The target was a MarR family DNA-binding transcriptional regulator from Microbacterium. The site, addressed here by a nanobody, comprised a largely helical surface and its neighbouring loops.

Target sequence: MIDALRVLDGVMRLADLVQRDMAEPFAGTSLTMSRAALLWVLHSTGPSTQQALATALDVTPRNITGLVDGLEASGHVARAPHPIDRRATLVTLTDLGSEVMQQMVAQREHMADDLVAELTPAEREALSAGLEKLADRYETMLAAREGKGSP

Starting nanobody: EVQLLESGGGLVQPGGSLRLSCAASGRTSSLIRMGWFRQAPGKGREFVATINLDDGYTYYGDSVKGRFTISRDNSKNTAYLQMNSLRAEDTAVYYCAAMDKRRKVFYFGDVFSYWGQGTQVTVSS

Predicted structure:
């Protein structure tokens, strides 16, 4: 079981390093990690309602409103009428928001390449598959804690 | 825990139509969005369309807008991509993807939790 503890410790250390690295580019800007995550969802899925964004980011309706307000004020997103539900609004990327996300995508790709540069193709495949299994297992464990007694 | 299975690909002449299906199985009740992506040889993965599973809102990539229609049947946990007026440049492997509300999105993280294995669409005369 030393191997299991080494795996857990490795995941924890890598997560800490990545989270610290990701926070550095936002120092002195109007963007925060939470605001950047919102832009990431819009870049990945297209326009979304505030409810859909709150669900995706696992935040409250009040919290999502604050994030959208901040990003609108900084010019990264805009609100538009929902074409199906006239009482809802869509949040969309502006040209500025899109440009920022294109730069972040390029940085993400470069970082990923650098991170795995010393791994062989076989090591990359094994690591990717192993991490997927760990994530699936952990999600199951979390669901079991919330779903006790549920049908 | 969710598996996505694409079907409906094949060979078609320019101007023709195909309908792709993506059946989701497993723990599907937490899915909130499904989408289609494609990858042509030597190119990166390209966004095609998404649909929000609760309100039906759809969004399309510029290259397919007006020609493709995404839809869903929530009772079957299936998304469809109707592809009309197909062109040679639509030739690609088409992948279905799904977004799970149980998976919190972090900056730098993968937004779509599940991906299908892909179905080949070939448009040639």
């Amino acid at each position: 079981m030393i191997d299991a503890l080494r795996v857990l410790d490795g995941v924890m250390r890598l997560a800490d390093l990545v989270q610290r690295d990701m926070a550095e580019p936002f120092a002195g800007t109007s963007l925060t990690m939470s605001r950047a995550a919102l832009l990431w969802v819009l870049h990945s899925t297209g326009p979304s309602t505030q409810q859909a964004l709150a669900t995706a980011l696992d935040v409250t309706p009040r919290n999502i409103t604050g994030l959208v307000d901040g990003l609108e004020a900084s010019g990264h997103v805009a609100r538009a009428p929902h074409p199906i539900d006239r009482r809802a609004t869509l949040v969309t990327l502006t040209d500025l928001g899109s440009e920022v996300m294109q730069q972040m995508v390029a940085q993400r790709e470069h970082m990923a390449d650098d991170l795995v540069a010393e791994l062989t193709p076989a090591e990359r495949e094994a690591l990717s598959a192993g991490l997927e299994k760990l994530a699936d297992r952990y999600e199951t464990m979390l669901a079991a804690r919330e779903g006790k007694g549920s049908p | 825990e969710v598996q996505l299975l694409e079907s409906g690909g094949g060979l078609v002449q320019p101007g023709g139509s195909l309908r792709l299906s993506c059946a989701a199985s497993g723990r599907t009740s937490s899915l909130i969005r499904m989408g289609w992506f494609r990858q042509a040889p030597g190119k990166g993965r390209e966004f095609v369309a998404t649909i929000n599973l609760d309100d039906g809102y759809t969004y399309y990539g510029d290259s397919v807008k007006g020609r493709f229609t995404i839809s869903r049947d929530n009772s079957k946990n299936t998304a469809y991509l109707q592809m009309n007026s197909l062109r040679a440049e639509d030739t690609a492997v088409y992948y279905c993807a799904a977004m799970d509300k149980r998976r919190k999105v972090f900056y730098f993280g993968d937004v779509f939790s599940y991906w299908g294995q892909g179905t080949q669409v070939t448009v040639s005369s």

Numbering runs sequentially along each chain, not by an antibody scheme. All structures and binding changes were computed predictions rather than measurements. The starting nanobody served as the first lead.

## Candidate 1

The Tyr57→Thr variant was predicted to lose much of its affinity. In CDR2, the tyrosine had rested against target Pro47, Pro83 and Leu90. With threonine, no reliable complex emerged, suggesting that this patch needed the ring's broad surface.

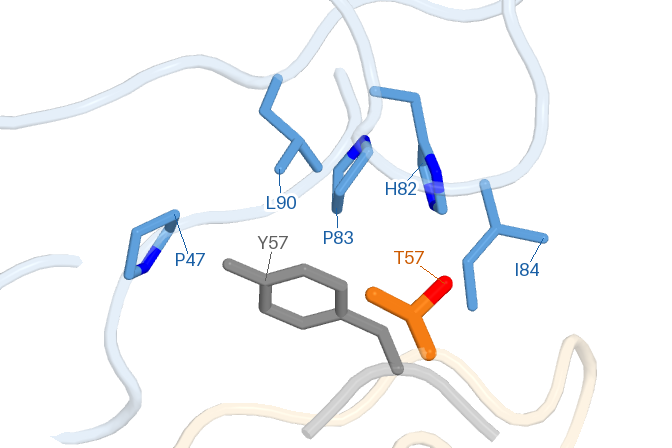
Tyr57→Thr near target Pro47, Pro83 and Leu90, with the old side chain gray, the new one orange and target residues blue. The close-ups each come from a single predicted structure, whose polar contacts are dashed; the description keeps to bonds found in a majority of the models.

## Candidate 2

Thr28→Val, Arg103→Lys, Phe106→Tyr and Tyr107→Ile were together predicted to be favorable, and became the current lead. In CDR3, Ile107 occupied the tyrosine's hydrophobic patch at target Met22, Ala36, Ala37 and Met104, trading Phe26 for Met33. Lys103 preserved the salt bridge to target Glu139, position 106 remained peripheral, and position 28 in CDR1 still had no lasting contact. No single substitution could be credited.

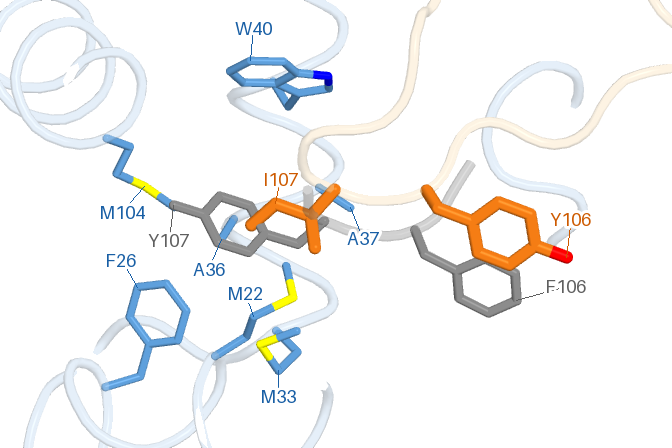
Tyr107→Ile and Phe106→Tyr near target Met22, Phe26, Met33, Trp40 and Met104.

## Candidate 3

Under Arg33→Gly, Asp55→Thr and Gly109→Ala, predicted binding was severely impaired. The original residues, one in each CDR, had made hydrogen bonds: Arg33 to target Thr45 and Ser48, Asp55 to target His82, and the Gly109 backbone to target Trp40. The candidate found no dependable placement, leaving the cause unresolved.

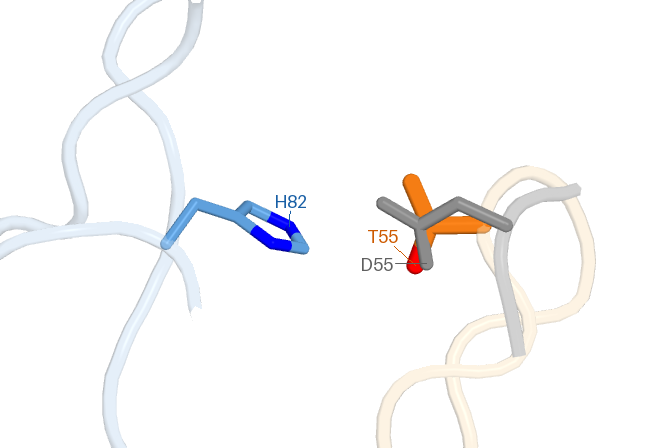
Asp55→Thr beside target His82, overlaid on the earlier pose.

## Candidate 4

The Ile32→Tyr variant was predicted to gain affinity and took over as the current lead. Isoleucine in CDR1 had only grazed target Thr55, whereas the longer tyrosine packed against it, plausibly burying more surface. Binder Met99 also shifted from target Ala56 to Thr45.

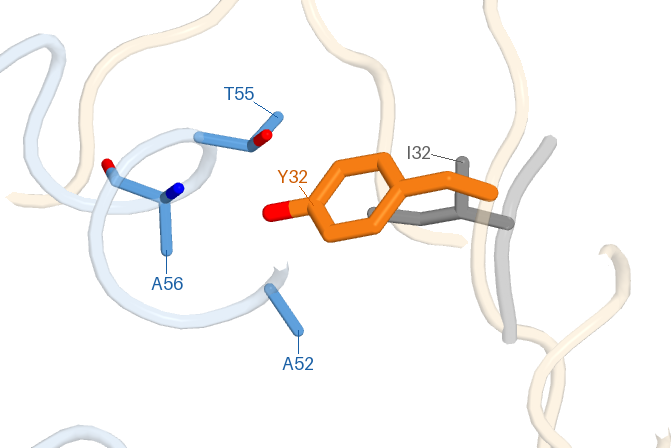
Ile32→Tyr near target Ala52, Thr55 and Ala56.

## Candidate 5

Tyr32→Asn had essentially no predicted effect, so the current lead stayed. Asparagine only brushed target Thr55, and target Thr45 lost a hydrogen bond from binder Arg33 and its packing with Met99. These losses did not explain the even result, and cast doubt on ring packing as the whole reason for tyrosine's earlier gain.

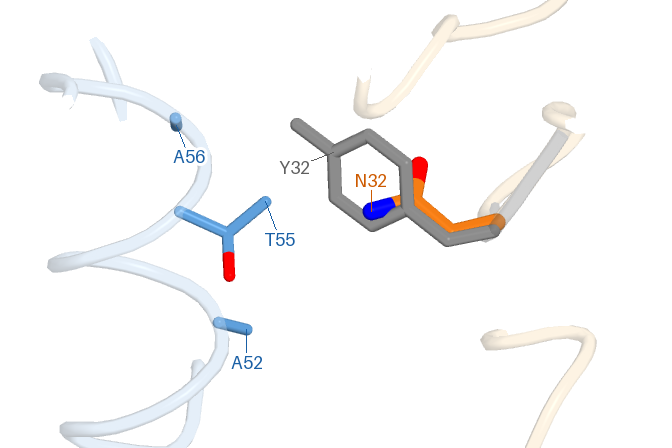
Tyr32→Asn near target Ala52, Thr55 and Ala56.

## Candidate 6

Modelled binding was impaired under Tyr57→Val. Tyrosine had spanned target Pro47, His82, Pro83 and Leu90, but valine reached only His82. Binder Asp55 also lost its hydrogen bond to that histidine. As with threonine, a short branched side chain seemed unable to cover the patch.

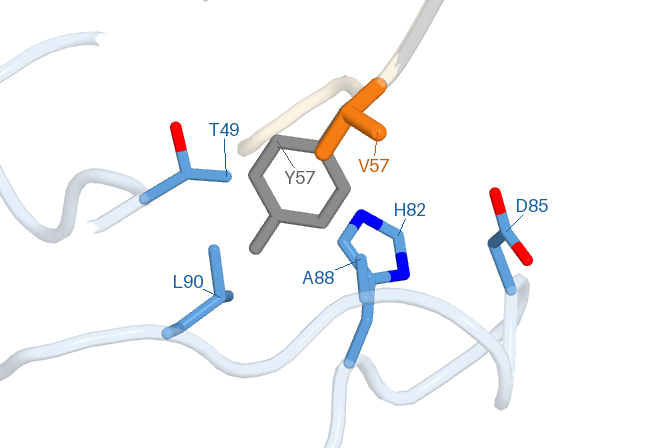
Tyr57→Val near target Thr49, His82 and Leu90, with the earlier binder overlaid on the new pose.

## Candidate 7

The variant carrying Tyr32→His, Asp55→Leu and Tyr59→Phe was predicted to lose affinity sharply. His32 gave up packing on target Thr55, and Leu55 lay against target His82 but could not hydrogen-bond to it. Phe59 kept the tyrosine's contacts with target Gly46 and Pro47, making it the least likely culprit. Binder Arg33 and Tyr57 also shed contacts.

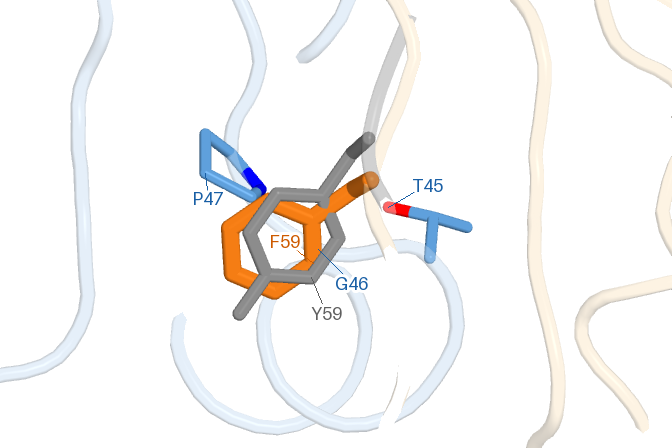
Tyr59→Phe near target Thr45, Gly46 and Pro47.

## Candidate 8

Met99→Thr, Val105→Tyr and Gly109→Arg, all in CDR3, were predicted to be strongly unfavorable. Met99 had touched target Thr45, while Val105 had nestled against target Val41 and Ala56, pairing backbones with the latter. No credible complex formed. Added bulk at 105 or 109 may have crowded the loop.

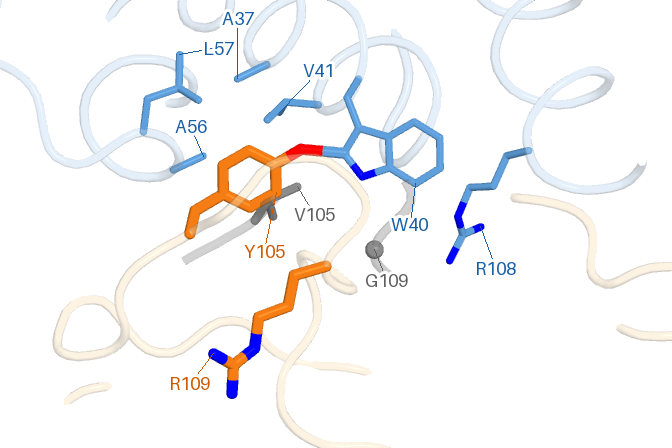
Val105→Tyr and Gly109→Arg near target Trp40, Val41, Ala56 and Arg108.

## Candidate 9

Predicted binding fell steeply under Arg33→Asn, Tyr57→Leu, Ile107→Tyr and Val111→Ile. Asn33 lacked the arginine's hydrogen bonds, Leu57 held only target His82, and Tyr107 missed target Phe26 and Met104 while reaching Met33. Ile111 added a contact with target Val41. The thinning at position 57 echoed the valine variant, though blame could not be assigned.

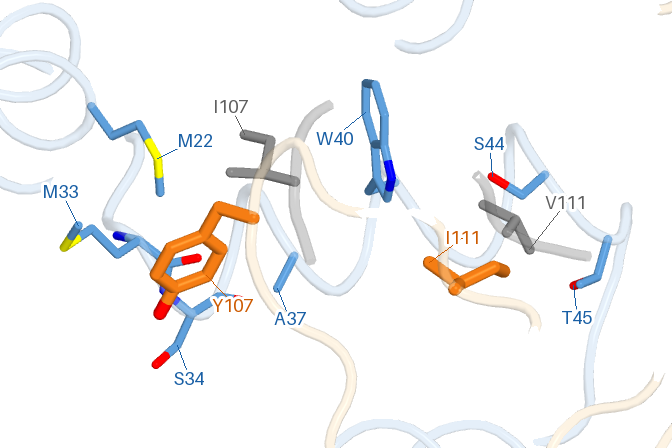
Ile107→Tyr and Val111→Ile near target Met22, Met33, Trp40 and Ser44.

## Candidate 10

The Tyr106→Phe, Gly109→Ile and Val111→Phe variant was expected to suffer a large loss of affinity. All three original residues had bordered target Trp40, and no trustworthy pose remained. Since the starting nanobody had accommodated Phe106, the enlargements at 109 and 111 were likelier causes.

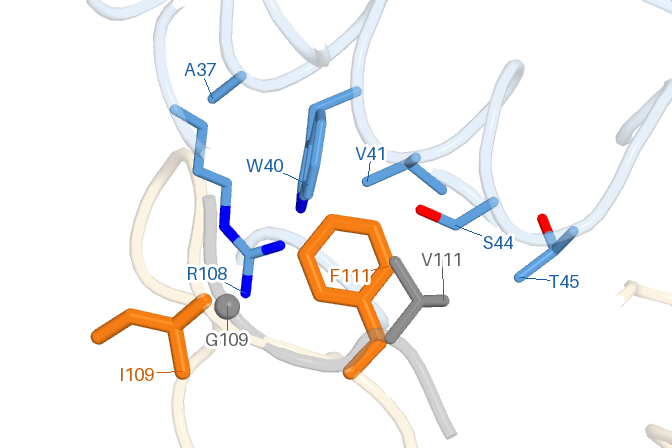
Val111→Phe and Gly109→Ile near target Trp40, Val41 and Ser44.

## Candidate 11

Tyr32→Val, Arg33→Ser and Phe112→Tyr were computed to be unfavorable. Both shortened CDR1 side chains fell away from the target, giving up packing on its Thr55 and hydrogen bonds around its Thr45. Tyr112 in CDR3 still leaned on target Thr45, so the combined CDR1 losses were a possible explanation.

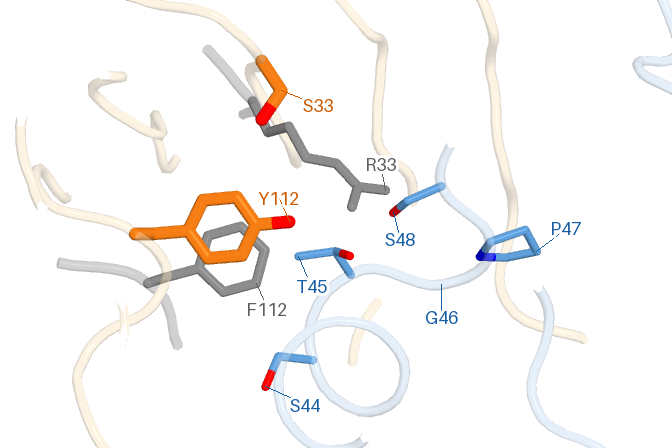
Arg33→Ser and Phe112→Tyr near target Thr45, Pro47 and Ser48.

## Candidate 12

Under Arg33→Ile, Tyr59→Phe and Val111→Ala, predicted binding improved, and this candidate became the current lead. Ile33 made no persistent contact, so the arginine's hydrogen bonds were evidently dispensable here. Phe59 stayed on target Gly46 and Pro47, while Ala111 left target Trp40 and merely skimmed Ser44. Binder framework residue Phe47 newly packed on target Thr45, which may have compensated, but the contacts did not clearly explain the gain.

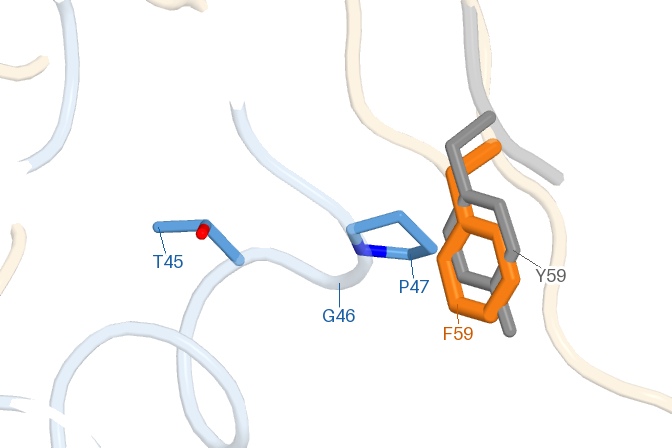
Tyr59→Phe beside target Thr45, Gly46 and Pro47.

## Candidate 13

The Asp55→Asn variant was predicted to lose affinity. Aspartate had packed against target His82 and hydrogen-bonded to it, whereas asparagine only grazed target Thr49. Binder Tyr57 slipped off target Pro47 and Pro83 toward Thr49. Because the two side chains are similar in size, the carboxylate itself probably helped position CDR2.

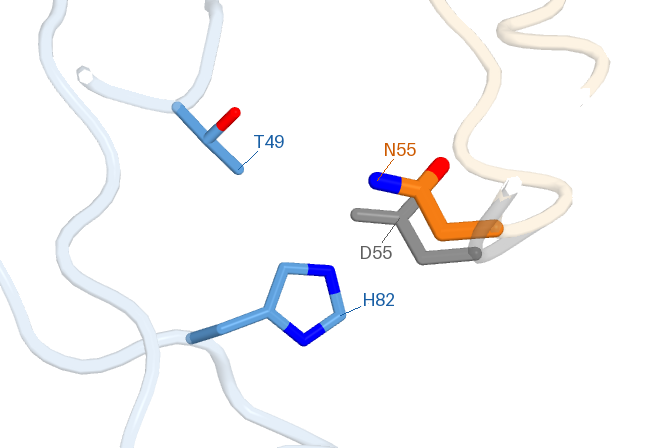
Asp55→Asn near target Thr49 and His82.

## Candidate 14

Gly56→Phe was predicted to be neutral and was not carried forward. Both residues made only glancing contact with target Ile84, suggesting that this CDR2 position had room for a ring but little for it to grip.

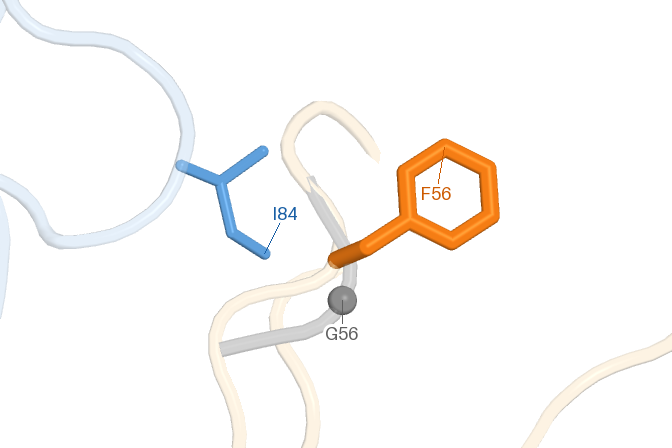
Gly56→Phe beside target Ile84.

## Candidate 15

Modelled binding was greatly impaired under Asp55→Asn, Phe108→His and Gly109→Val, and no convincing complex was obtained. Phe108 had been embedded among target Met22, Trp40, Met104, Gln107, Arg108 and Met111, a largely greasy setting likely to disfavor histidine. Asn55 alone had cost less, implicating the CDR3 pair as well.

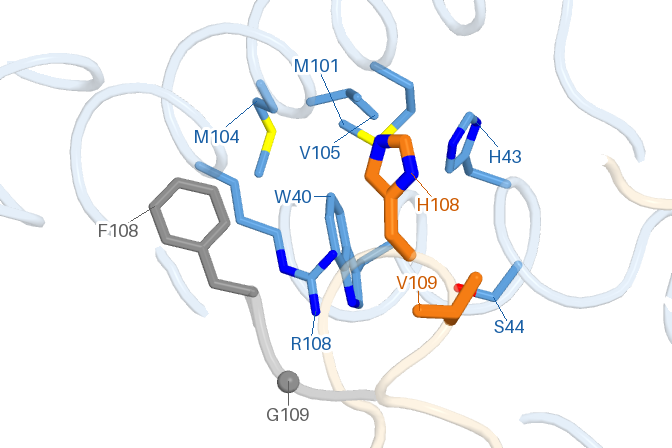
Phe108→His and Gly109→Val near target Trp40, Met104 and Arg108, overlaid on the earlier pose.

## Candidate 16

The Gly109→Tyr variant was expected to lose affinity. Its backbone hydrogen bond to target Trp40 survived, but binder Ile107 moved off target Phe26 and Met104 toward Trp40, and binder Phe108 lost target Gln107. A side chain could therefore fit here, though apparently by disturbing its neighbours' packing.

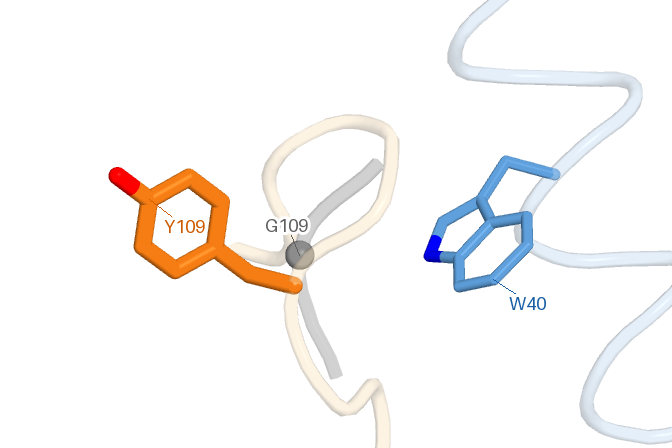
Gly109→Tyr beside target Trp40.

## Candidate 17

Tyr57→Asp, Tyr106→Trp and Phe112→Leu were predicted to be highly unfavorable, with no well-defined pose. Tyr106 had been marginal at target Trp40, and Phe112 had packed on target Thr45. Placing a short, charged residue on the mostly nonpolar patch under Tyr57 was a plausible cause, although it was not tested alone.

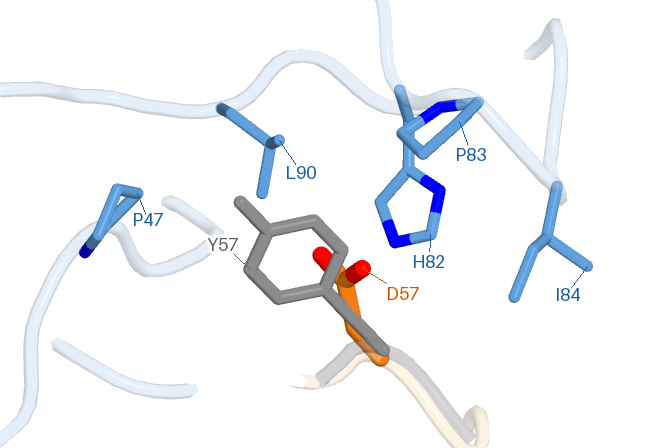
Tyr57→Asp near target Pro47, His82, Pro83 and Leu90, overlaid on the earlier pose.

## The final lead and the target's preferences

Candidate 12 was the best overall, with a confidently modelled interface and predicted binding far better than at the start. It carried Thr28→Val, Ile32→Tyr, Arg33→Ile, Tyr59→Phe, Arg103→Lys, Phe106→Tyr, Tyr107→Ile and Val111→Ala.

Final nanobody: EVQLLESGGGLVQPGGSLRLSCAASGRVSSLYIMGWFRQAPGKGREFVATINLDDGYTFYGDSVKGRFTISRDNSKNTAYLQMNSLRAEDTAVYYCAAMDKRKKVYIFGDAFSYWGQGTQVTVSS

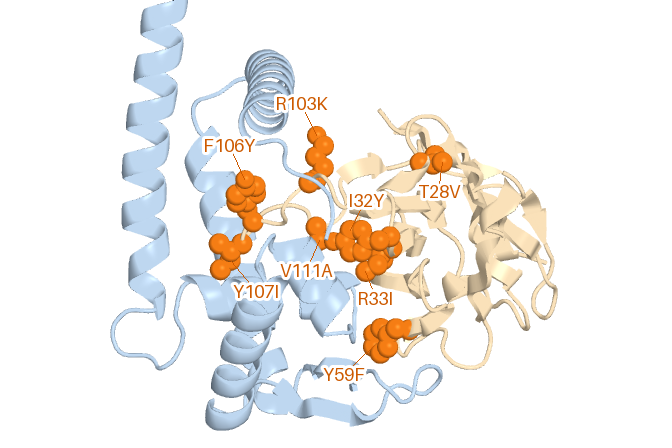
The final complex, with the target pale blue, the binder pale orange and side chains that differ from the start shown as orange spheres.

In CDR2, the predictions favored the large aromatic Tyr57 across target Pro47, Pro83 and Leu90, the carboxylate of Asp55 at target His82, and a ring at 59 over target Gly46 and Pro47. In CDR1, tyrosine at 32 outperformed isoleucine, although asparagine did about as well, and arginine at 33 was not required.

In CDR3, the favored design set hydrophobic Ile107 and Phe108 against target Met22 and Met104, with Gly109 beside target Trp40. It also kept compact Val105 at target Ala56 and a positive charge at 103 facing target Glu139. Of these positions, only 109 was tested alone.

The predictions argued against smaller residues at 57, removing the carboxylate at 55, and adding any of the tested side chains at 109. Bulk at 105 or 111 and a polar residue at 108 also looked risky, though these appeared only in combinations.